The target is hemoglobin from Alphaproteobacteria.

Target sequence: MTSILDQIGGEEALRRLVNRFYDLVETDPRGRQILHLHFRGHGLSHVREEQFNFLSGFLGGRRYYLEKHGNMDVKTMHAHIPIRAGDADDWLALMDQAILDCGLSGPHVDRMRATFTRVAHVLVNDLPASGIPA

Starting binder sequence: SPNLSMFERFSRAMTRFEAELAVYLEKGYAEAAANGVDIDDPKIKAALKGRLTNELLDIFAERNKGDEDVKLFSMYVDQFLKMMN

The two are predicted to dock like this:
């Protein structure tokens, strides 16, 4: 049985998707907040690599993210859920556009998109973890 | 099962978490209301949802720490948080 990654065209296709997504983040007005949030301290090439490494494993390919980050403590990994609804909507919209721009379609792509939306719905909240001081 | 795709394993764990979360949120909202918290205020309810969800993620991971599917679920949720935030 082939992975979802194989069905969309392998690592080469995934790199095109990730690169297109971040090109949109840099140029589309909806990407302005994402760009501000993501690029503190590491720069664009690092973020593109990290996203590729994560999505490769998630879609059934090589688990580059686990190879680089090892056995992280689960408690440390999700200490906060600070996703604002607007930021999640922008991320989803730009990812959907990147998918379209790369010519990706079909039932496996639909399932991937639905999973992104499902995760965003569960994880969204509008209150910052340290919202007391204001 | 080890024969399922990573995507299907994640989806199954997510379904389990969502079911527990629905119950956990209902109880948490009721308890907060009983203690005088104004859960009809959308900002207060959103803050409470975030805190309760984070609490359940920790409980779910600890309760199931021998379950490889839950371990993978927790790792991928954390990575999604990093990507969307």
């Amino acid at each position: 049985m082939t992975s979802i990654l194989d069905q969309i065209g392998g690592e080469e296709a995934l790199r095109r998707l990730v690169n297109r997504f971040y090109d949109l983040v840099e140029t589309d007005p909806r990407g302005r907040q994402i760009l501000h949030l993501h690029f503190r301290g590491h720069g664009l090439s690092h973020v593109r690599e990290e996203q590729f490494n994560f999505l490769s494993g998630f879609l059934g390919g090589r688990r580059y993210y686990l190879e680089k980050h090892g056995n992280m403590d689960v408690k440390t990994m999700h200490a906060h859920i600070p996703i604002r609804a607007g930021d999640a909507d922008d991320w989803l919209a730009l990812m959907d556009q990147a998918i379209l721009d790369c010519g990706l379609s079909g039932p496996h792509v639909d399932r991937m998109r639905a999973t992104f939306t499902r995760v965003a719905h569960v994880l969204v909240n509008d209150l910052p973890a340290s919202g007391i001081p204001a | 099962s080890p024969n399922l795709s990573m995507f299907e394993r994640f989806s199954r764990a997510m379904t389990r978490f969502e079911a527990e979360l629905a119950v956990y949120l209902e109880k948490g909202y009721a308890e907060a209301a009983a203690n005088g918290v104004d859960i009809d205020d959308p900002k207060i309810k959103a803050a409470l949802k975030g805190r309760l969800t984070n609490e359940l993620l920790d409980i779910f991971a600890e309760r199931n720490k021998g379950d490889e599917d839950v371990k993978l679920f927790s790792m991928y949720v954390d990575q999604f948080l990093k990507m969307m935030n």

Nothing here is measured: every structure and every effect on binding is a computed prediction.

Which direction does binding move when the starting binder, our first template, takes the substitution M to L at position 14?

Result: Upward, by prediction, and this mutant becomes the template. In the binder's first helix, M14 lies against target R118, V119 and V122. The shorter, branched leucine keeps only R118, and binder E18 also loses touch with target V122. Leucine is less flexible and suits a helix, which may help, but the contacts alone do not explain the gain.

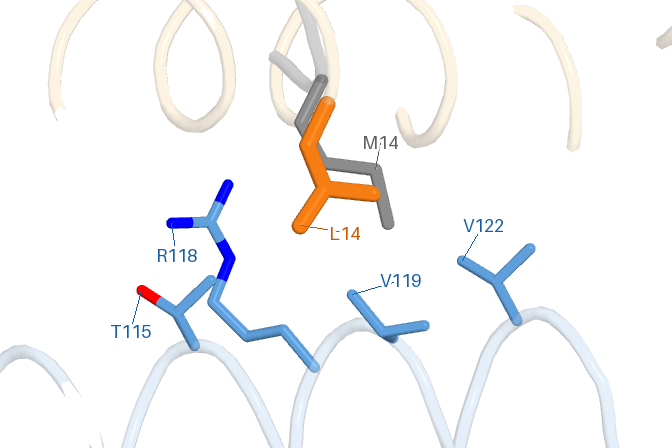
M to L at position 14, with the old side chain in gray, the new one in orange, and target T115, R118, V119 and V122 in blue. Only one of the repeated predictions is pictured each time, with dashes for its possible hydrogen bonds; the description keeps to bonds found in a majority of the models.

Could P to Y at position 42 weaken the interaction with the target?

Result: Unlikely; predicted binding stays similar, and the template is kept. P42, in the binder's second helix, only grazes target L127, whereas the larger tyrosine rests against it. An aromatic ring is a reasonable partner for leucine, but this contact seems too peripheral to matter.

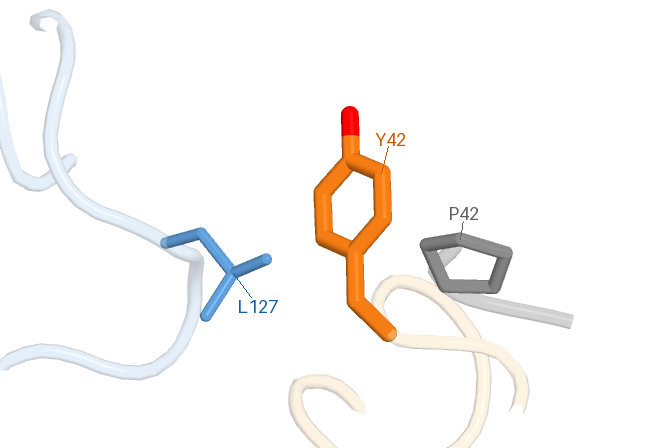
P to Y at position 42, shown with target L127.

Does a mutant combining N to Y at position 54, D to T at position 78 and F to L at position 80 retain, exceed or fall short of the template's binding?

Result: It is predicted to fall short and is set aside. Binder N54 touches target H80, while tyrosine there meets target M77 and hydrogen bonds to the backbone of target I81. Threonine at 78 has little of the aspartate's contact with target M77, and leucine at 80 keeps the phenylalanine's hydrophobic partners with a smaller side chain. This mutant alone cannot tell us which substitution is responsible.

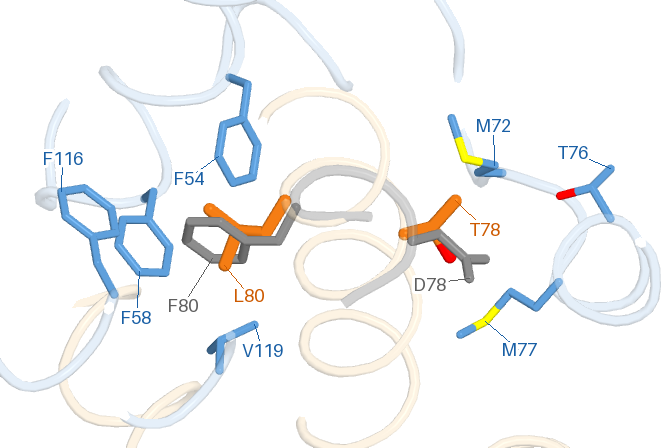
F to L at position 80 and D to T at position 78, with target F54, F58, T76, M77, F116 and V119.

What is the net effect on binding when the template takes D to R at position 78?

Result: A net loss in predicted binding, so aspartate stays. Both side chains reach from the binder's third helix to target M77, and arginine adds hydrogen bonds to the backbone of target M77 and A79. The contacts give no clear reason for the loss. Reversing the charge or pinning down a long, flexible side chain may cost more than those bonds return.

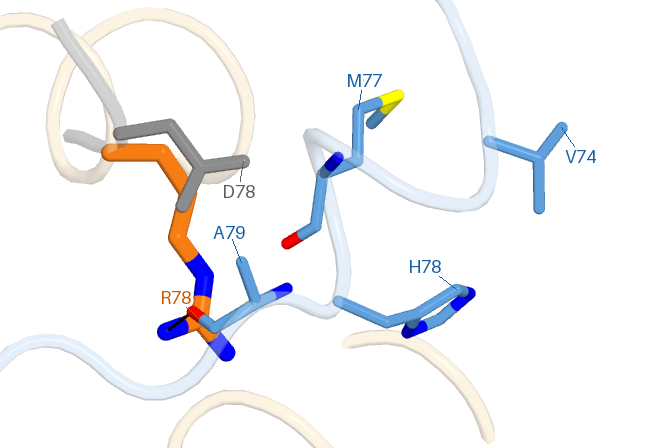
D to R at position 78, with target V74, M77, H78 and A79.

Which way does binding move with A to G at position 61, F to L at position 80 and L to A at position 81 together?

Result: Nowhere; the prediction stays flat and the template is unchanged. Glycine at 61 gives up only a faint contact with target V74. Leucine at 80 still meets target F54, F58, F116 and V119, and alanine at 81 keeps target L123 while losing I83. The substitutions may each be harmless here, or their effects may cancel.

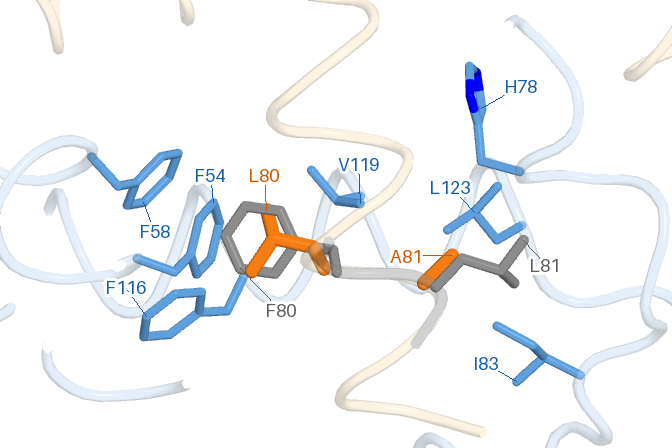
F to L at position 80 and L to A at position 81, with target F54, F58, I83, F116, V119 and L123.

Could F to L at position 80, on its own, weaken the interaction?

Result: Yes, it is predicted to weaken it, so phenylalanine stays. Binder F80 sits in a hydrophobic pocket formed by target F54, F58, F116 and V119. Here leucine fails to reach F58, and binder S11 also loses a hydrogen bond to target R118. In this template, the large ring probably fills the aromatic pocket better. The companion substitutions in the previous mutant apparently offset that cost.

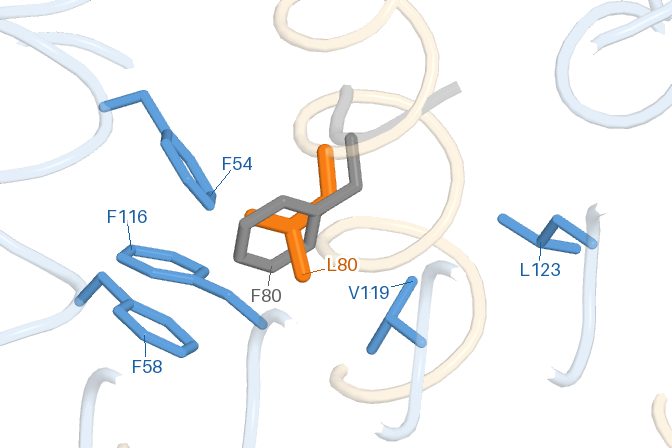
F to L at position 80, with target F54, F58, F116, V119 and L123.

Does the mutant with L to N at position 57 retain, exceed or fall short of the template's binding?

Result: It falls far short in the prediction and is dropped. L57, in the binder's second helix, leans on target H78. Asparagine touches target M77 instead, and binder K49 loses a hydrogen bond to the backbone of target V122. These shifts look small for so large a loss. Possibly the nonpolar leucine also helps seat its helix, a job that a small polar amide does poorly.

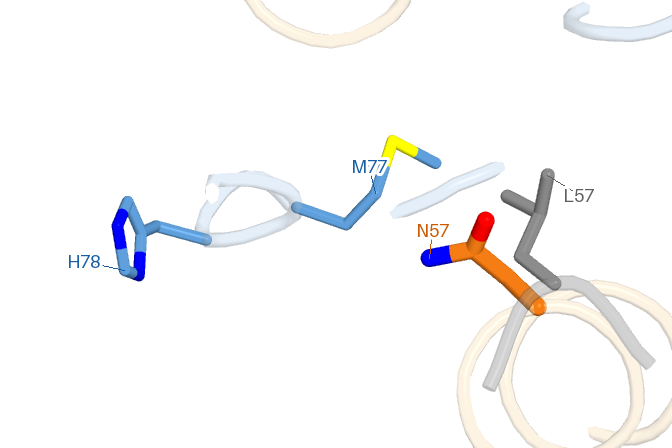
L to N at position 57, with target M77 and H78.

What is the net effect on binding of Q to M at position 79?

Result: No net effect is predicted, and glutamine stays. Binder Q79 lies against target F54 and Y65 and hydrogen bonds to the latter. Methionine, of similar length, keeps both neighbors without the bond. This suggests that covering the two rings matters more than the polar link.

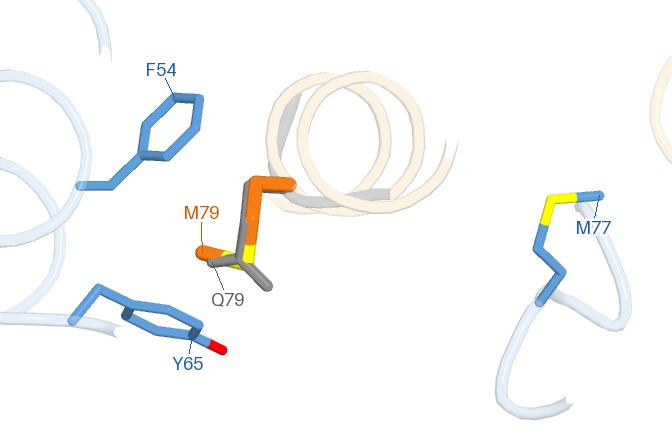
Q to M at position 79, with target F54, Y65 and M77.

Which direction does binding move with S to E at position 11, V to M at position 77 and L to A at position 81?

Result: Upward in the prediction, and all three enter the template. Binder position 11 trades hydrogen bonds to target R118 for a salt bridge with target R111, which binder E8 now pairs with too. At binder position 77, valine reaches only target L123, whereas the longer methionine spans the hydrophobic patch of V119, V122 and L123. Alanine at 81 keeps target L123 and exchanges I83 for I81. Charge pairing and broader nonpolar contact are both plausible contributors, but no single substitution can be credited.

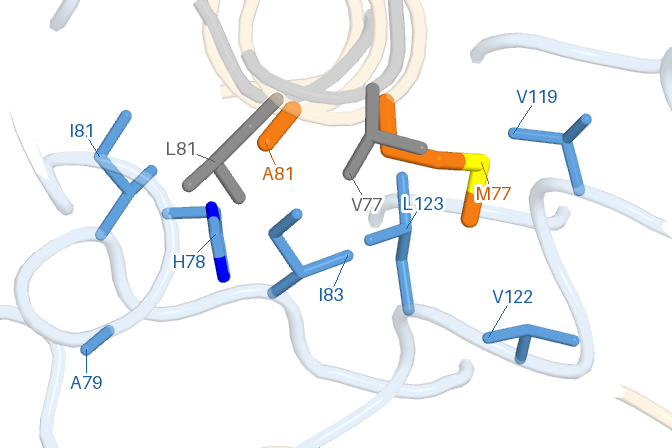
L to A at position 81 and V to M at position 77, with target I81, I83, V119, V122 and L123.

Could F to M at position 10 weaken the interaction with the target?

Result: Yes, modelled binding is weaker, and the template keeps phenylalanine. From the first helix, binder F10 covers target F58, T115 and V119. Methionine holds on to F58 alone, and binder F7 loses contact with target M112. Being hydrophobic appears not to be enough here: the broad, rigid ring bridges a surface that a slender chain does not.

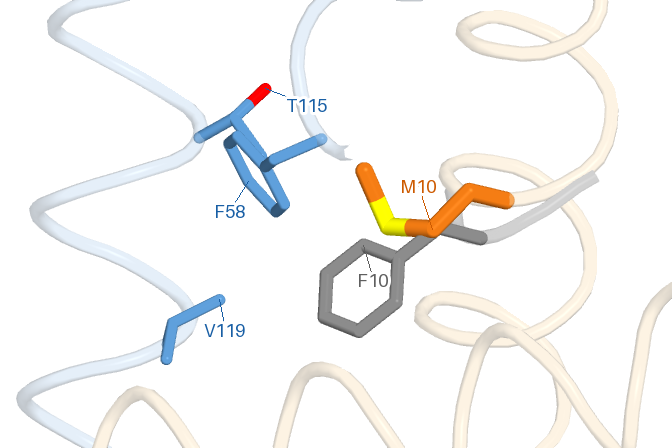
F to M at position 10, with target F58, T115 and V119.

Does the mutant with D to R at position 58 retain, exceed or fall short of the template's binding?

Result: It is expected to retain it, and the template stands. In this comparison binder D58 only brushes target H78, and arginine finds no lasting partner. With so little contact at stake, even a charge reversal seems to be tolerated, unlike the same substitution at position 78.

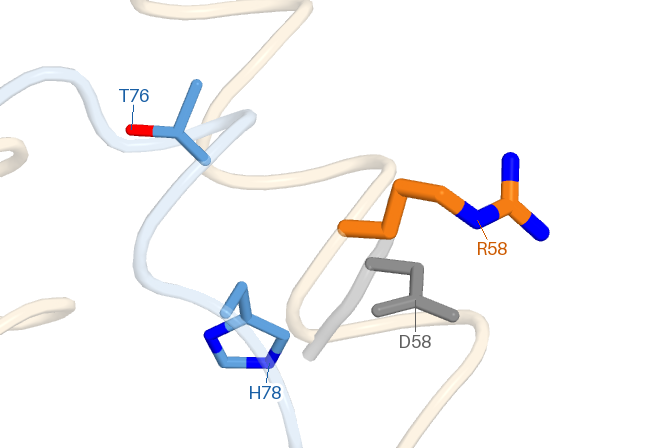
D to R at position 58, with target T76 and H78.

What is the net effect of F to L at position 80 now that the template carries E11, M77 and A81?

Result: No net effect on computed binding, so phenylalanine remains. This time leucine keeps target F58 along with F54, F116 and V119. Both mutants that tolerate leucine here have alanine at binder position 81, while both that fare worse have leucine at 81. The smaller neighbor may let the helix settle into the pocket, although other substitutions are present in each case.

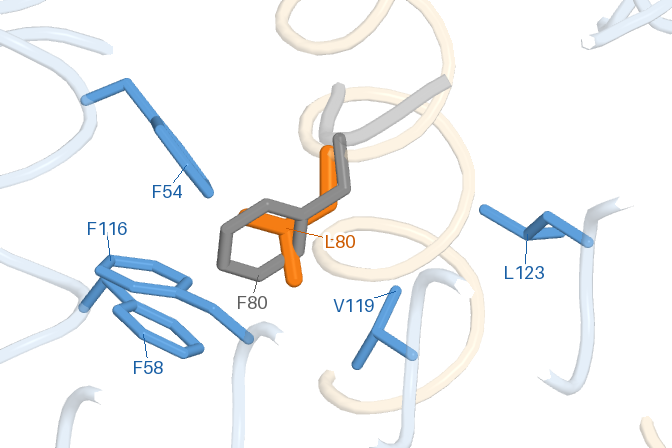
F to L at position 80, among target F54, F58, F116, V119 and L123.

Which way does binding move with M to D at position 6?

Result: Upward, by prediction, and the template takes the aspartate. Binder M6 only skims target G57, F58 and R63. Aspartate sits against G57 and R63 and forms a salt bridge with the arginine. Binder F7 and Y76 also gain hydrogen bonds to the target backbone at F58 and G57, respectively, though binder E8 loses its bridge to target R111. A short acidic side chain probably suits this positively charged spot better than a loosely held nonpolar one.

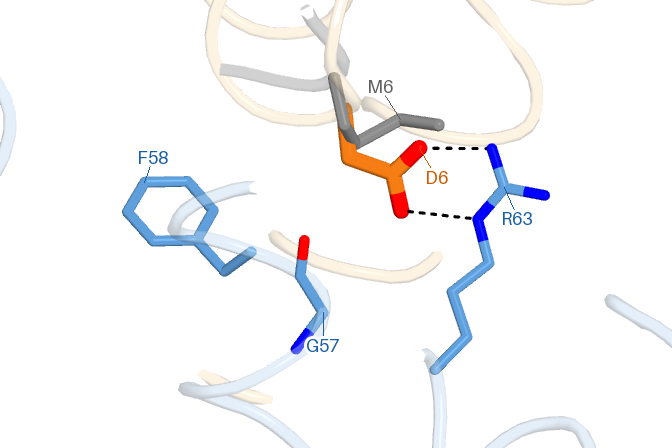
M to D at position 6, with target G57, F58 and R63.

Could E to Y at position 11 weaken the interaction?

Result: Unlikely; it is predicted to stay similar, and glutamate is kept. Tyrosine gives up the salt bridge to target R111, but lies along both R111 and R118 and hydrogen bonds to the latter. Meanwhile binder E8 resumes its bridge to R111, which may help make up the difference.

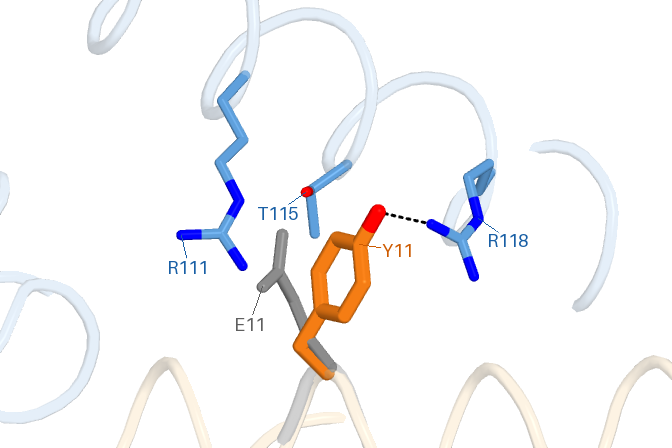
E to Y at position 11, with target R111, T115 and R118.

Does the mutant with N to Q at position 85 retain, exceed or fall short of the template's binding?

Result: It retains it in the prediction, leaving the template as it is. At the binder's C terminus, N85 touches target I81 and hydrogen bonds to the backbone of target P82. The longer glutamine keeps I81, loses that bond and reaches target L37, apparently an even exchange.

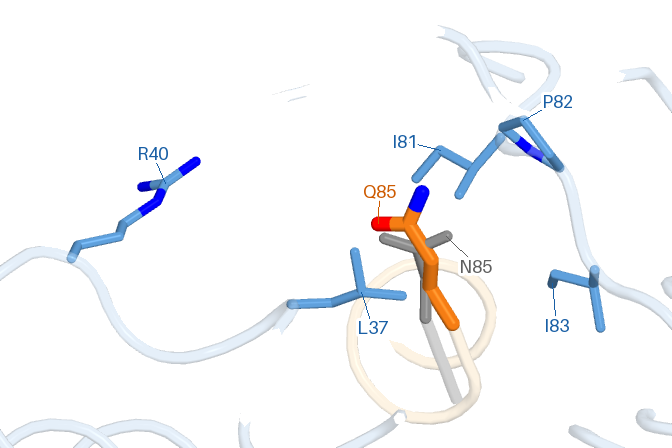
N to Q at position 85, with target L37, R40, I81, P82 and I83.

What is the net effect on binding when the template takes N to S at position 54?

Result: None is predicted, and asparagine stays. Binder N54 rests on target H80, which the shorter serine hardly reaches, and binder D58 loses a hydrogen bond to the same histidine. Contact with this target loop residue seems to contribute little.

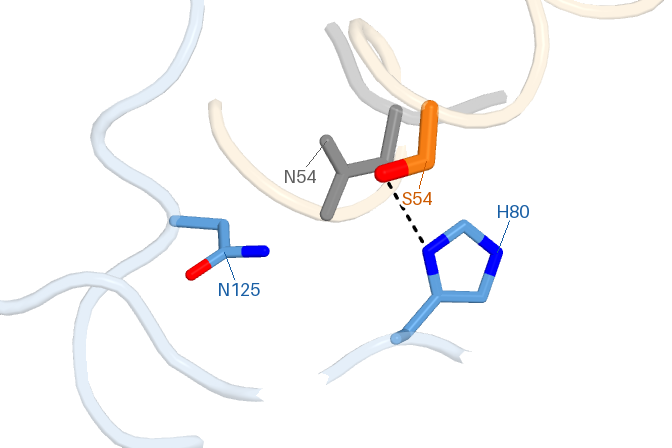
N to S at position 54, with target H80 and N125.

The best design overall carries M to D at position 6, S to E at position 11, M to L at position 14, V to M at position 77 and L to A at position 81. It is predicted to bind far better than the start, and its interface is modelled with confidence.

Final binder sequence: SPNLSDFERFERALTRFEAELAVYLEKGYAEAAANGVDIDDPKIKAALKGRLTNELLDIFAERNKGDEDVKLFSMYMDQFAKMMN

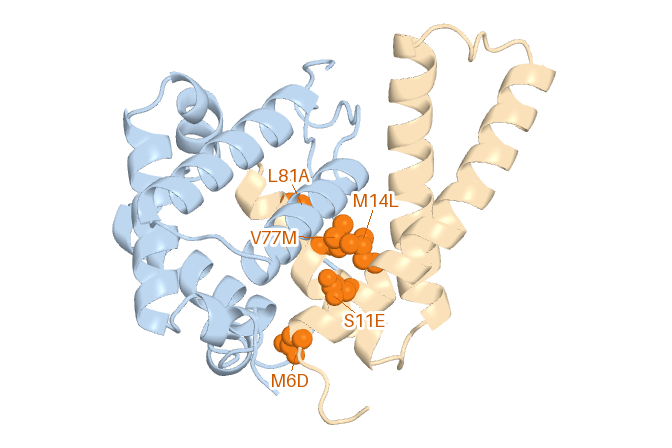
The whole final complex, with the target in pale blue, the binder in pale orange and the side chains that differ from the start as orange spheres.

For this target, the predictions favor a hydrophobic center with acidic side chains at its edge. At the center, binder F10, M77 and F80 cover the surface formed by target F54, F58, F116, V119, V122 and L123. Position 10 prefers the aromatic ring to methionine, and phenylalanine is the safer choice at 80. Methionine at 77 and alanine at 81 are favored as a group with glutamate at 11. Leucine is preferred at both 14 and 57. Binder F7, Y76, M83 and M84 add broad nonpolar contact in the model, though no mutant tests them.

At the edge, binder D6, E11 and E18 pair with target R63, R111 and R118, respectively. The case for an acid is clearest at position 6, while tyrosine serves about as well at 11. Binder positions 42, 54, 58, 79 and 85 each tolerate the single substitution tried, without gain. The predictions argue most strongly against polar asparagine at 57, and also against arginine at 78, methionine at 10, and leucine at 80 while 81 is still leucine.